Engineer: The target is a RidA family protein from the Terrabacteria group: MGTRSGDYVYVAGMRGIDPATNELADGDLERVRQSFLNMQTIAESEGATLQDAVRLVVYVTDMDAHRPLVNEVQEELWDGAMYPPRSIIEVAGLNDEDIVEVEGTFYAPAEGSS

The starting binder is a nanobody: QVQLVESGGGLVQPGGSLRLSCAASGSSISDYKMGWYRQAPGEQRESVASMYISGMTKYADSVKGRFTISRDNAKNTVALQMNSLKPEDTAVYYCHARDISYDDRPDYWGQGTQVTVSS

Here is the predicted structure of the unmutated complex.
């Protein structure tokens, strides 16, 4: 989920669980896309978009196989906008033998604070 | 680094077809997000079609169903088949490659090829 501190929203690590089925999305690219979409949903609940991200951290279990998929999804979802600073890290494992987890920090000034 | 050269532009009547080709050299296009952009006079350059490394494609709404992007990794070429052309498709069309393998994501552009749709 997410936590607000002042003008910033911190979205906890999101995996590619399809909210309609409550199951991991089928296929590696689709799962990576869903993990970013899940983060986007939390950011949007606080009035931000993905383009408001100021920091991303991405965890993958196979850098060679998964980093290209993360890069493709970011290219798709940022749609030509400027990318935030990112760390992408290979880890020994993720929950339920998952392949990807994303977390982000978003600039999302509270209503009336701009 | 990749160099891109477009060909296949020209003058065509409304309803006609053209096939643009983009020859790449210096690197394999299999490592790049490939695409076609266009720019009409006085307008911003806009994405027309993209092909991601995975083979996923994305099209501008104005061209869906009429344009098809394809690539031939063996010939190191990308093509844009343009059918049912309309006067509003008139523009300079650019081949585009973006290296999305690393964070700096450099863009590479061809010189452009003019497409004119007029009776």
């Amino acid at each position: 989920m997410g936590t607000r501190s002042g003008d910033y929203v911190y979205v906890a690590g999101m995996r590619g669980i399809d909210p309609a089925t409550n199951e991991l999305a089928d296929g590696d690219l689709e799962r990576v896309r869903q993990s970013f979409l899940n983060m986007q949903t939390i950011a949007e609940s606080e009035g931000a978009t993905l383009q408001d991200a100021v920091r991303l951290v991405v965890y993958v279990t196979d850098m060679d196989a998964h980093r290209p998929l993360v890069n493709e999804v970011q290219e798709e979802l940022w749609d030509g906008a400027m990318y935030p600073p990112r760390s992408i890290i290979e880890v020994a494992g993720l929950n339920d033998e998952d392949i990807v987890e994303v977390e982000g920090t978003f600039y999302a000034p509270a209503e009336g604070s701009s | 680094q990749v160099q891109l050269v477009e060909s296949g532009g020209g003058l065509v009547q409304p309803g006609g077809s053209l096939r643009l080709s983009c020859a790449a050299s210096g690197s394999s296009i299999s490592d790049y997000k490939m695409g076609w952009y266009r720019q009409a006079p006085g307008e911003q350059r806009e994405s027309v079609a993209s092909m991601y490394i995975s083979g996923m494609t994305k099209y501008a709404d104005s061209v869906k169903g009429r344009f098809t992007i394809s690539r031939d990794n063996a010939k190191n070429t990308v093509a844009l088949q343009m059918n049912s052309l309309k006067p509003e498709d008139t523009a300079v069309y650019y081949c585009h490659a973006r290296d999305i393998s690393y964070d700096d994501r450099p863009d590479y552009w061809g010189q452009g090829t003019q497409v004119t749709v007029s009776s």

Where do they meet?

Analyst: Mainly along a target helix bearing Arg67, Asn71 and the acidic Glu72, Glu75 and Glu76, with Asp79, Tyr83 and Arg86 nearby. Numbering is sequential along each chain, not an antibody scheme. All structures and effects on binding here are computed, not measured.

Engineer: Binder Ile100 touches target Asn71, Glu72 and Glu75, Ser101 bonds to target Arg67, and Arg105 engages target Asn71, Glu75 and Tyr83. Do Ile100Tyr, Ser101Asp and Arg105Lys weaken or strengthen binding?

Analyst: They greatly weaken predicted binding. No reliable pose emerges, so contacts cannot explain why.

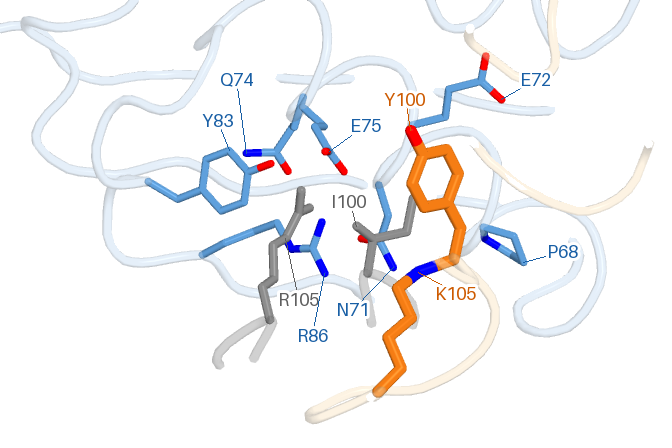
Ile100Tyr and Arg105Lys near target Asn71 and Tyr83, with old side chains gray, new ones orange and target residues blue. Here and below, any dashes link polar atoms that lie close in one sampled model; the description keeps to bonds found in a majority of the models.

Engineer: Binder Tyr52 lies against the target's three glutamates. What happens with Tyr52Phe, Ile100Leu and Arg105Val?

Analyst: Predicted binding improves, making this the best design so far and the basis for further mutations. Phe52 keeps that packing, Leu100 touches target Asn71 and Glu72, and Val105 gives up arginine's polar bonds. Binder Tyr102 and Asp103 gain backbone hydrogen bonds to target Asn71 and Arg86, respectively, so their loop, CDR3, may sit better.

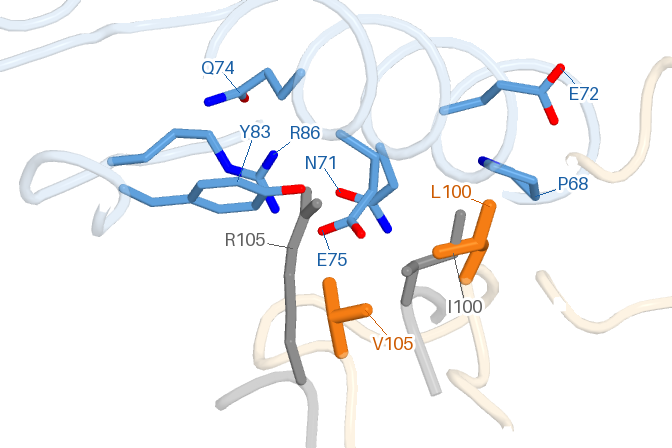
Ile100Leu and Arg105Val near target Asn71, Glu72 and Tyr83.

Engineer: Binder Ile53 has a backbone hydrogen bond to target Glu72, which Phe52 and Leu100 also touch. Is binding enhanced by Phe52His, Ile53Leu and Leu100Arg?

Analyst: No, it is predicted to be sharply diminished, with no dependable pose. Polar replacements may spoil the packing.

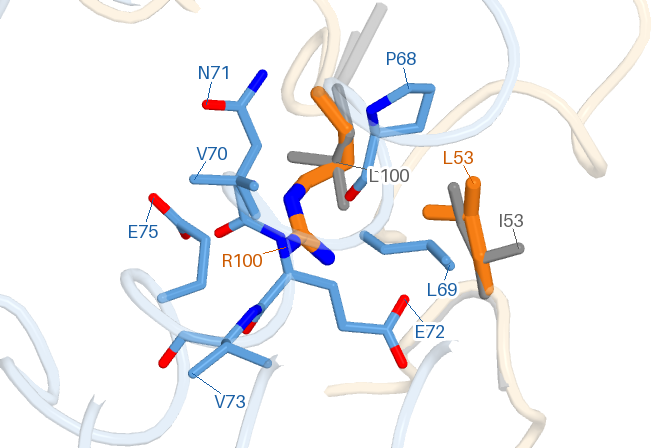
Leu100Arg and Ile53Leu overlaid on the earlier pose, near target Asn71 and Glu72.

Engineer: Binder Ser54 hydrogen-bonds to target Glu72. Would Ser54Thr with Leu100Ile leave binding unaffected?

Analyst: No, modelled binding drops steeply and the placement is uncertain. Both new residues branch near the backbone, perhaps crowding a close fit.

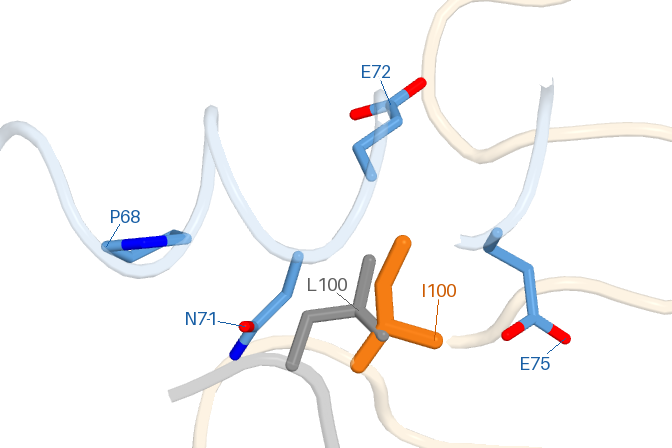
Leu100Ile near target Asn71 and Glu72.

Engineer: Binder Asp103 pairs with target Arg67, besides its backbone bond. Imagine Ile53Tyr, Leu100Phe and Asp103Gly. How would affinity compare?

Analyst: Computed affinity is far lower, with no convincing pose. Bulky rings or the missing salt bridge could be responsible.

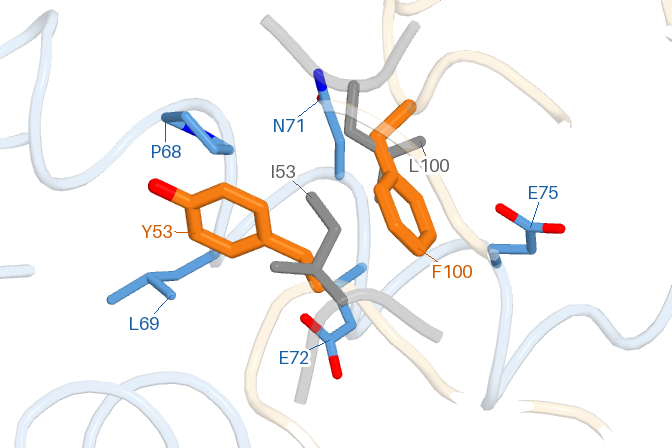
Leu100Phe and Ile53Tyr near target Pro68, Asn71 and Glu72.

Engineer: At two positions contacting target Glu72, do Ile53Trp and Leu100Ile weaken or strengthen binding?

Analyst: They weaken it greatly in the prediction, leaving the contacts unresolved. Tryptophan's size or isoleucine's branching may fit poorly.

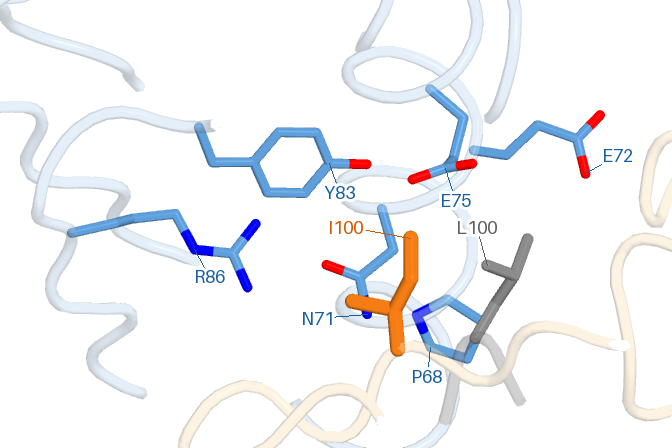
Leu100Ile overlaid on the earlier pose, near target Asn71 and Glu72.

Engineer: Binder Lys33 forms a salt bridge with target Glu75, which Phe52 also touches. What happens with Lys33Gln and Phe52Lys?

Analyst: Predicted binding gets much weaker, without a settled pose. A lysine at 52 apparently cannot replace both the bridge and the ring.

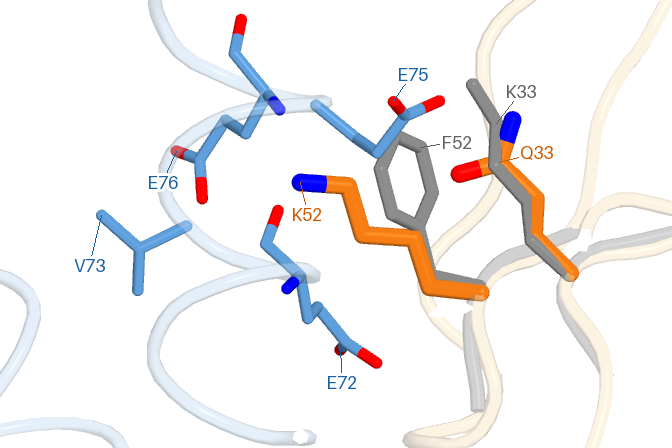
Phe52Lys and Lys33Gln overlaid on the earlier pose, near target Glu72, Glu75 and Glu76.

Engineer: Binder Arg98 also pairs with target Glu75, while Ser101 and Asp103 hold target Arg67. Do Arg98Tyr, Ser101Val and Asp103Glu enhance binding?

Analyst: No, computed binding is greatly diminished and the pose is unreliable. Removing a positive charge beside the acidic helix is one plausible cause.

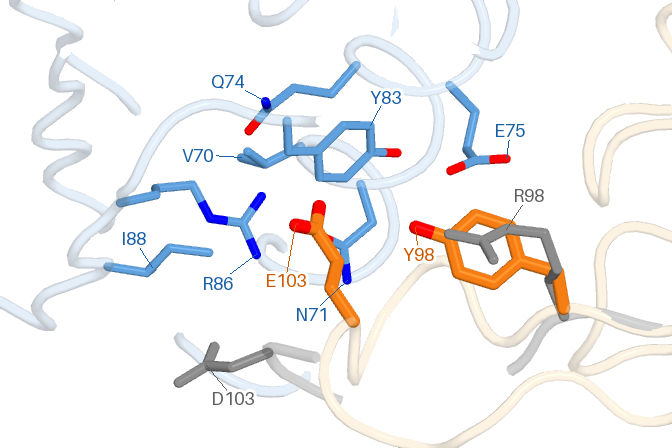
Asp103Glu and Arg98Tyr overlaid on the earlier pose, near target Glu75 and Arg86.

Engineer: Binder Lys58 reaches target Asp79 and the Glu76 backbone, and Ile53 still bonds to target Glu72. Would Ile53Pro with Lys58Arg leave binding unaffected?

Analyst: No, predicted binding rises, and this becomes the best design so far. Arg58 keeps both links and adds packing against target Glu76, while Pro53 trades the backbone bond for packing. These gains may outweigh the contacts lost at binder Ser101, Asp103 and Val105.

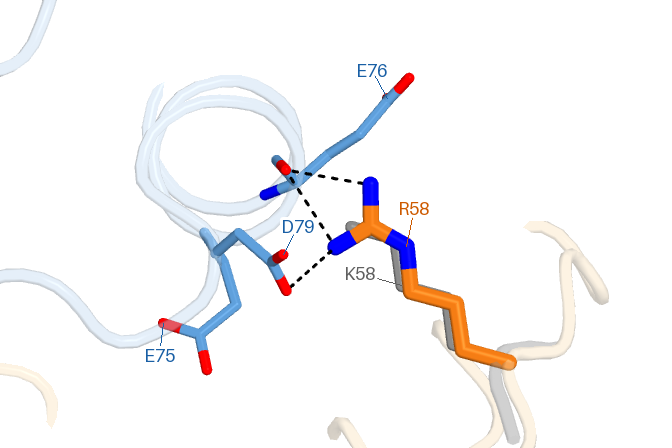
Lys58Arg near target Glu76 and Asp79.

Engineer: Binder Ser101 now only grazes the helix, while Lys33 and Tyr102 hold target Glu75 and Asn71. How would affinity compare with Lys33Asp, Ser101Gly and Tyr102Phe?

Analyst: Expected affinity is far lower, with no trustworthy pose. Asp33 probably repels the glutamate that lysine attracts.

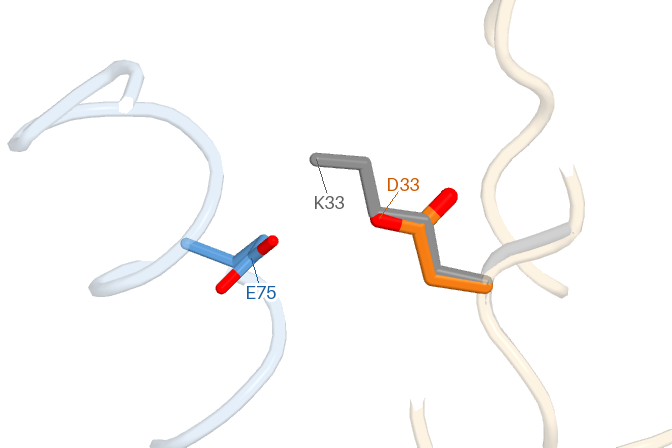
Lys33Asp overlaid on the earlier pose, near target Glu75.

Engineer: Binder Lys33, Phe52 and Pro53 all rest on the target's glutamates. Do Lys33His, Phe52His and Pro53His weaken or strengthen binding?

Analyst: They weaken modelled binding severely, and no clear pose remains. Histidine is mostly neutral, so it likely replaces lysine poorly.

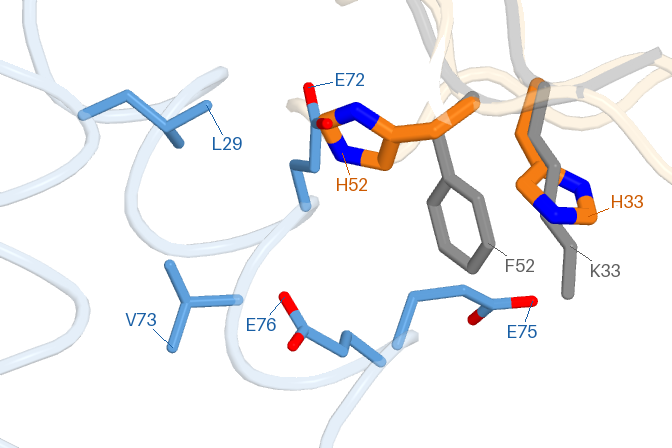
Phe52His and Lys33His overlaid on the earlier pose, near target Glu72, Glu75 and Glu76.

Engineer: Binder Tyr102 has its backbone bond to target Asn71, and Val105 just brushes target Tyr83. What happens with Tyr102Gly and Val105Arg?

Analyst: Predicted binding improves, giving a new best design so far. Gly102 keeps the bond, suggesting the ring is dispensable. Arg105 lies against target Asn71 and Tyr83 and hydrogen-bonds to target Gln74, while binder Ser101 regains its bond. Glycine may let the loop seat arginine well despite the like charge of target Arg86.

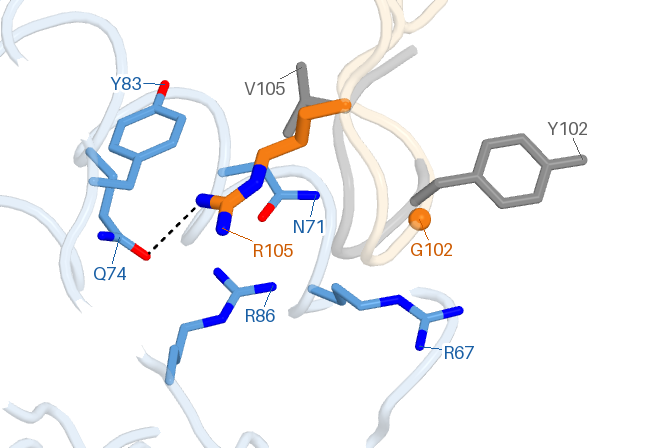
Val105Arg and Tyr102Gly near target Asn71, Gln74, Tyr83 and Arg86.

Engineer: Binder Pro53, Leu100 and Ser101 all contact the target helix. Is binding enhanced by Pro53Ile, Leu100Ile and Ser101Asp?

Analyst: No, it is diminished in the prediction. Ile100 keeps leucine's contacts and Asp101 adds target Pro68 and Asn71, but Ile53 hardly reaches target Glu72. Binder Gly102 loses its bond and Asp103 its salt bridges to target Arg67 and Arg86, probably outweighing the gains.

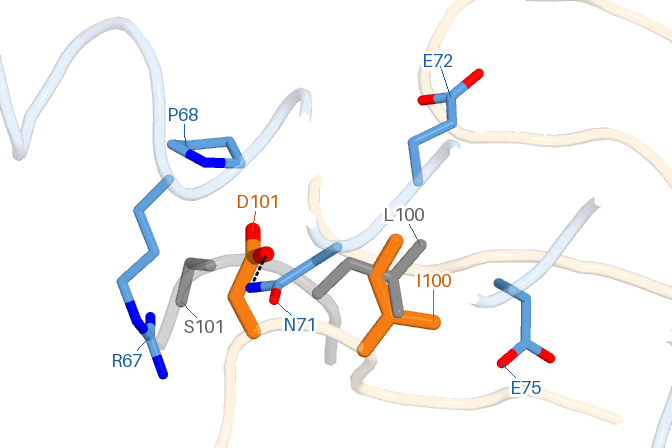
Leu100Ile and Ser101Asp near target Arg67, Pro68 and Asn71.

Engineer: Binder Arg58 holds target Glu76 and Asp79, and Gly102 holds target Asn71. Would Arg58Tyr with Gly102Asn leave binding unaffected?

Analyst: No, computed binding drops sharply. Tyr58 finds no stable partner, Asn102 only skims target Asn71, and binder Ser101 loses its bond. New contacts from binder Asp103 and Arg105 apparently cannot compensate.

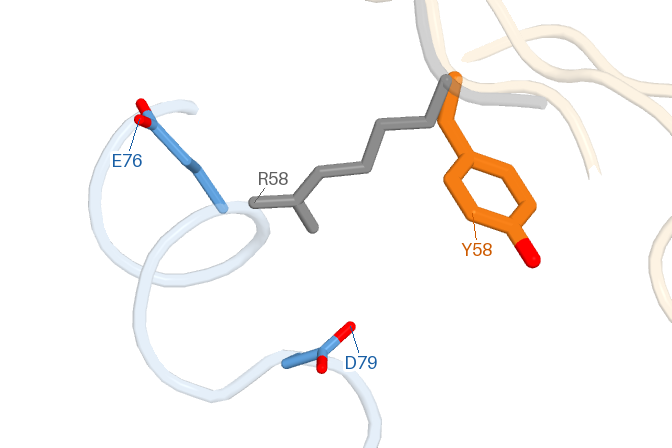
Arg58Tyr near target Glu76 and Asp79.

Engineer: Back at the residues covering the target's glutamates, imagine Lys33Arg, Phe52Leu and Pro53Leu. How would affinity compare?

Analyst: Predicted affinity is much lower. Arg33 keeps the salt bridge and Leu53 adds a backbone bond to target Glu72, but Leu52 loses target Glu75 and Glu76, and binder Arg105 loses target Gln74. The ring's broad coverage may be what is missing.

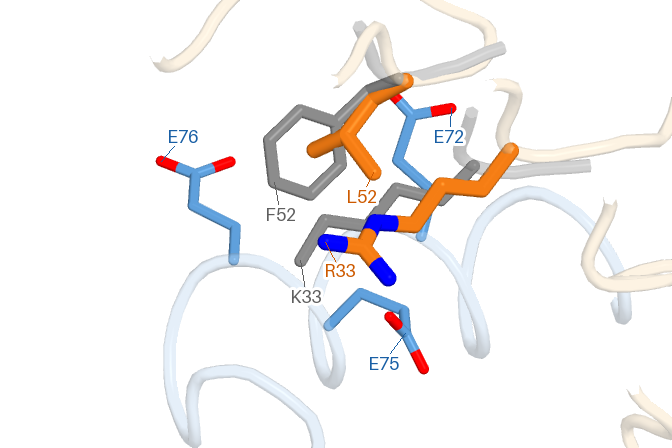
Phe52Leu and Lys33Arg near target Glu72, Glu75 and Glu76.

Engineer: Binder Arg58 pairs with target Asp79, while Leu100 and Arg105 share target Asn71. Do Arg58His, Leu100Met and Arg105His weaken or strengthen binding?

Analyst: They weaken predicted binding. His58 makes no lasting contact, Met100 loses target Glu72, and His105 keeps its packing but loses target Gln74. Histidine probably lacks the necessary reach and charge.

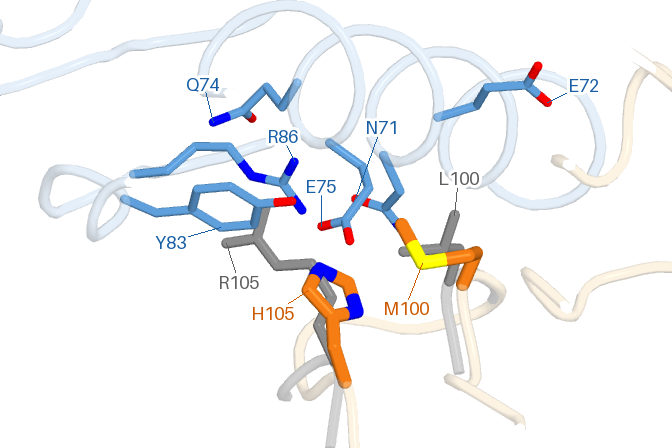
Leu100Met and Arg105His near target Asn71, Glu72, Gln74 and Tyr83.

Engineer: Which design is best overall?

Analyst: The one carrying Tyr52Phe, Ile53Pro, Lys58Arg, Ile100Leu and Tyr102Gly, with Arg105 restored. It is predicted to bind far better than the start: QVQLVESGGGLVQPGGSLRLSCAASGSSISDYKMGWYRQAPGEQRESVASMFPSGMTRYADSVKGRFTISRDNAKNTVALQMNSLKPEDTAVYYCHARDLSGDDRPDYWGQGTQVTVSS

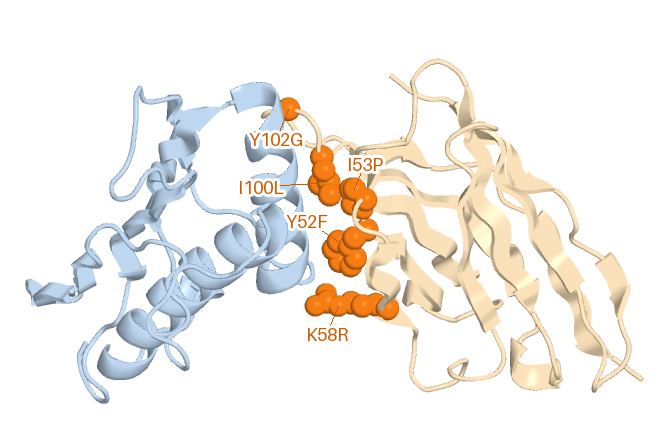
The final complex, with the target pale blue, the binder pale orange and side chains that differ from the start as orange spheres.

Engineer: What does this target want from a binder?

Analyst: Every design changes several residues, so individual roles are inferences. The predictions favor long, positive side chains facing the acidic patch: binder Lys33 and Arg98 at target Glu75, and Arg58 at target Glu76 and Asp79. They also favor nonpolar packing along the helix from binder Phe52, Pro53 and Leu100, with a small Ser54 bonding to target Glu72.

In CDR3, they favor small residues making backbone bonds at 101 and 102, Asp103 pairing with target Arg67 and Arg86, and Arg105 reaching target Gln74 and Tyr83.

They disfavor designs that remove the binder's positive charge at 33, 58 or 98, replace Phe52 with histidine, lysine or leucine, or put aromatic rings at 53 or 100. Even conservative changes call for care, as Ser54Thr with Leu100Ile suggests.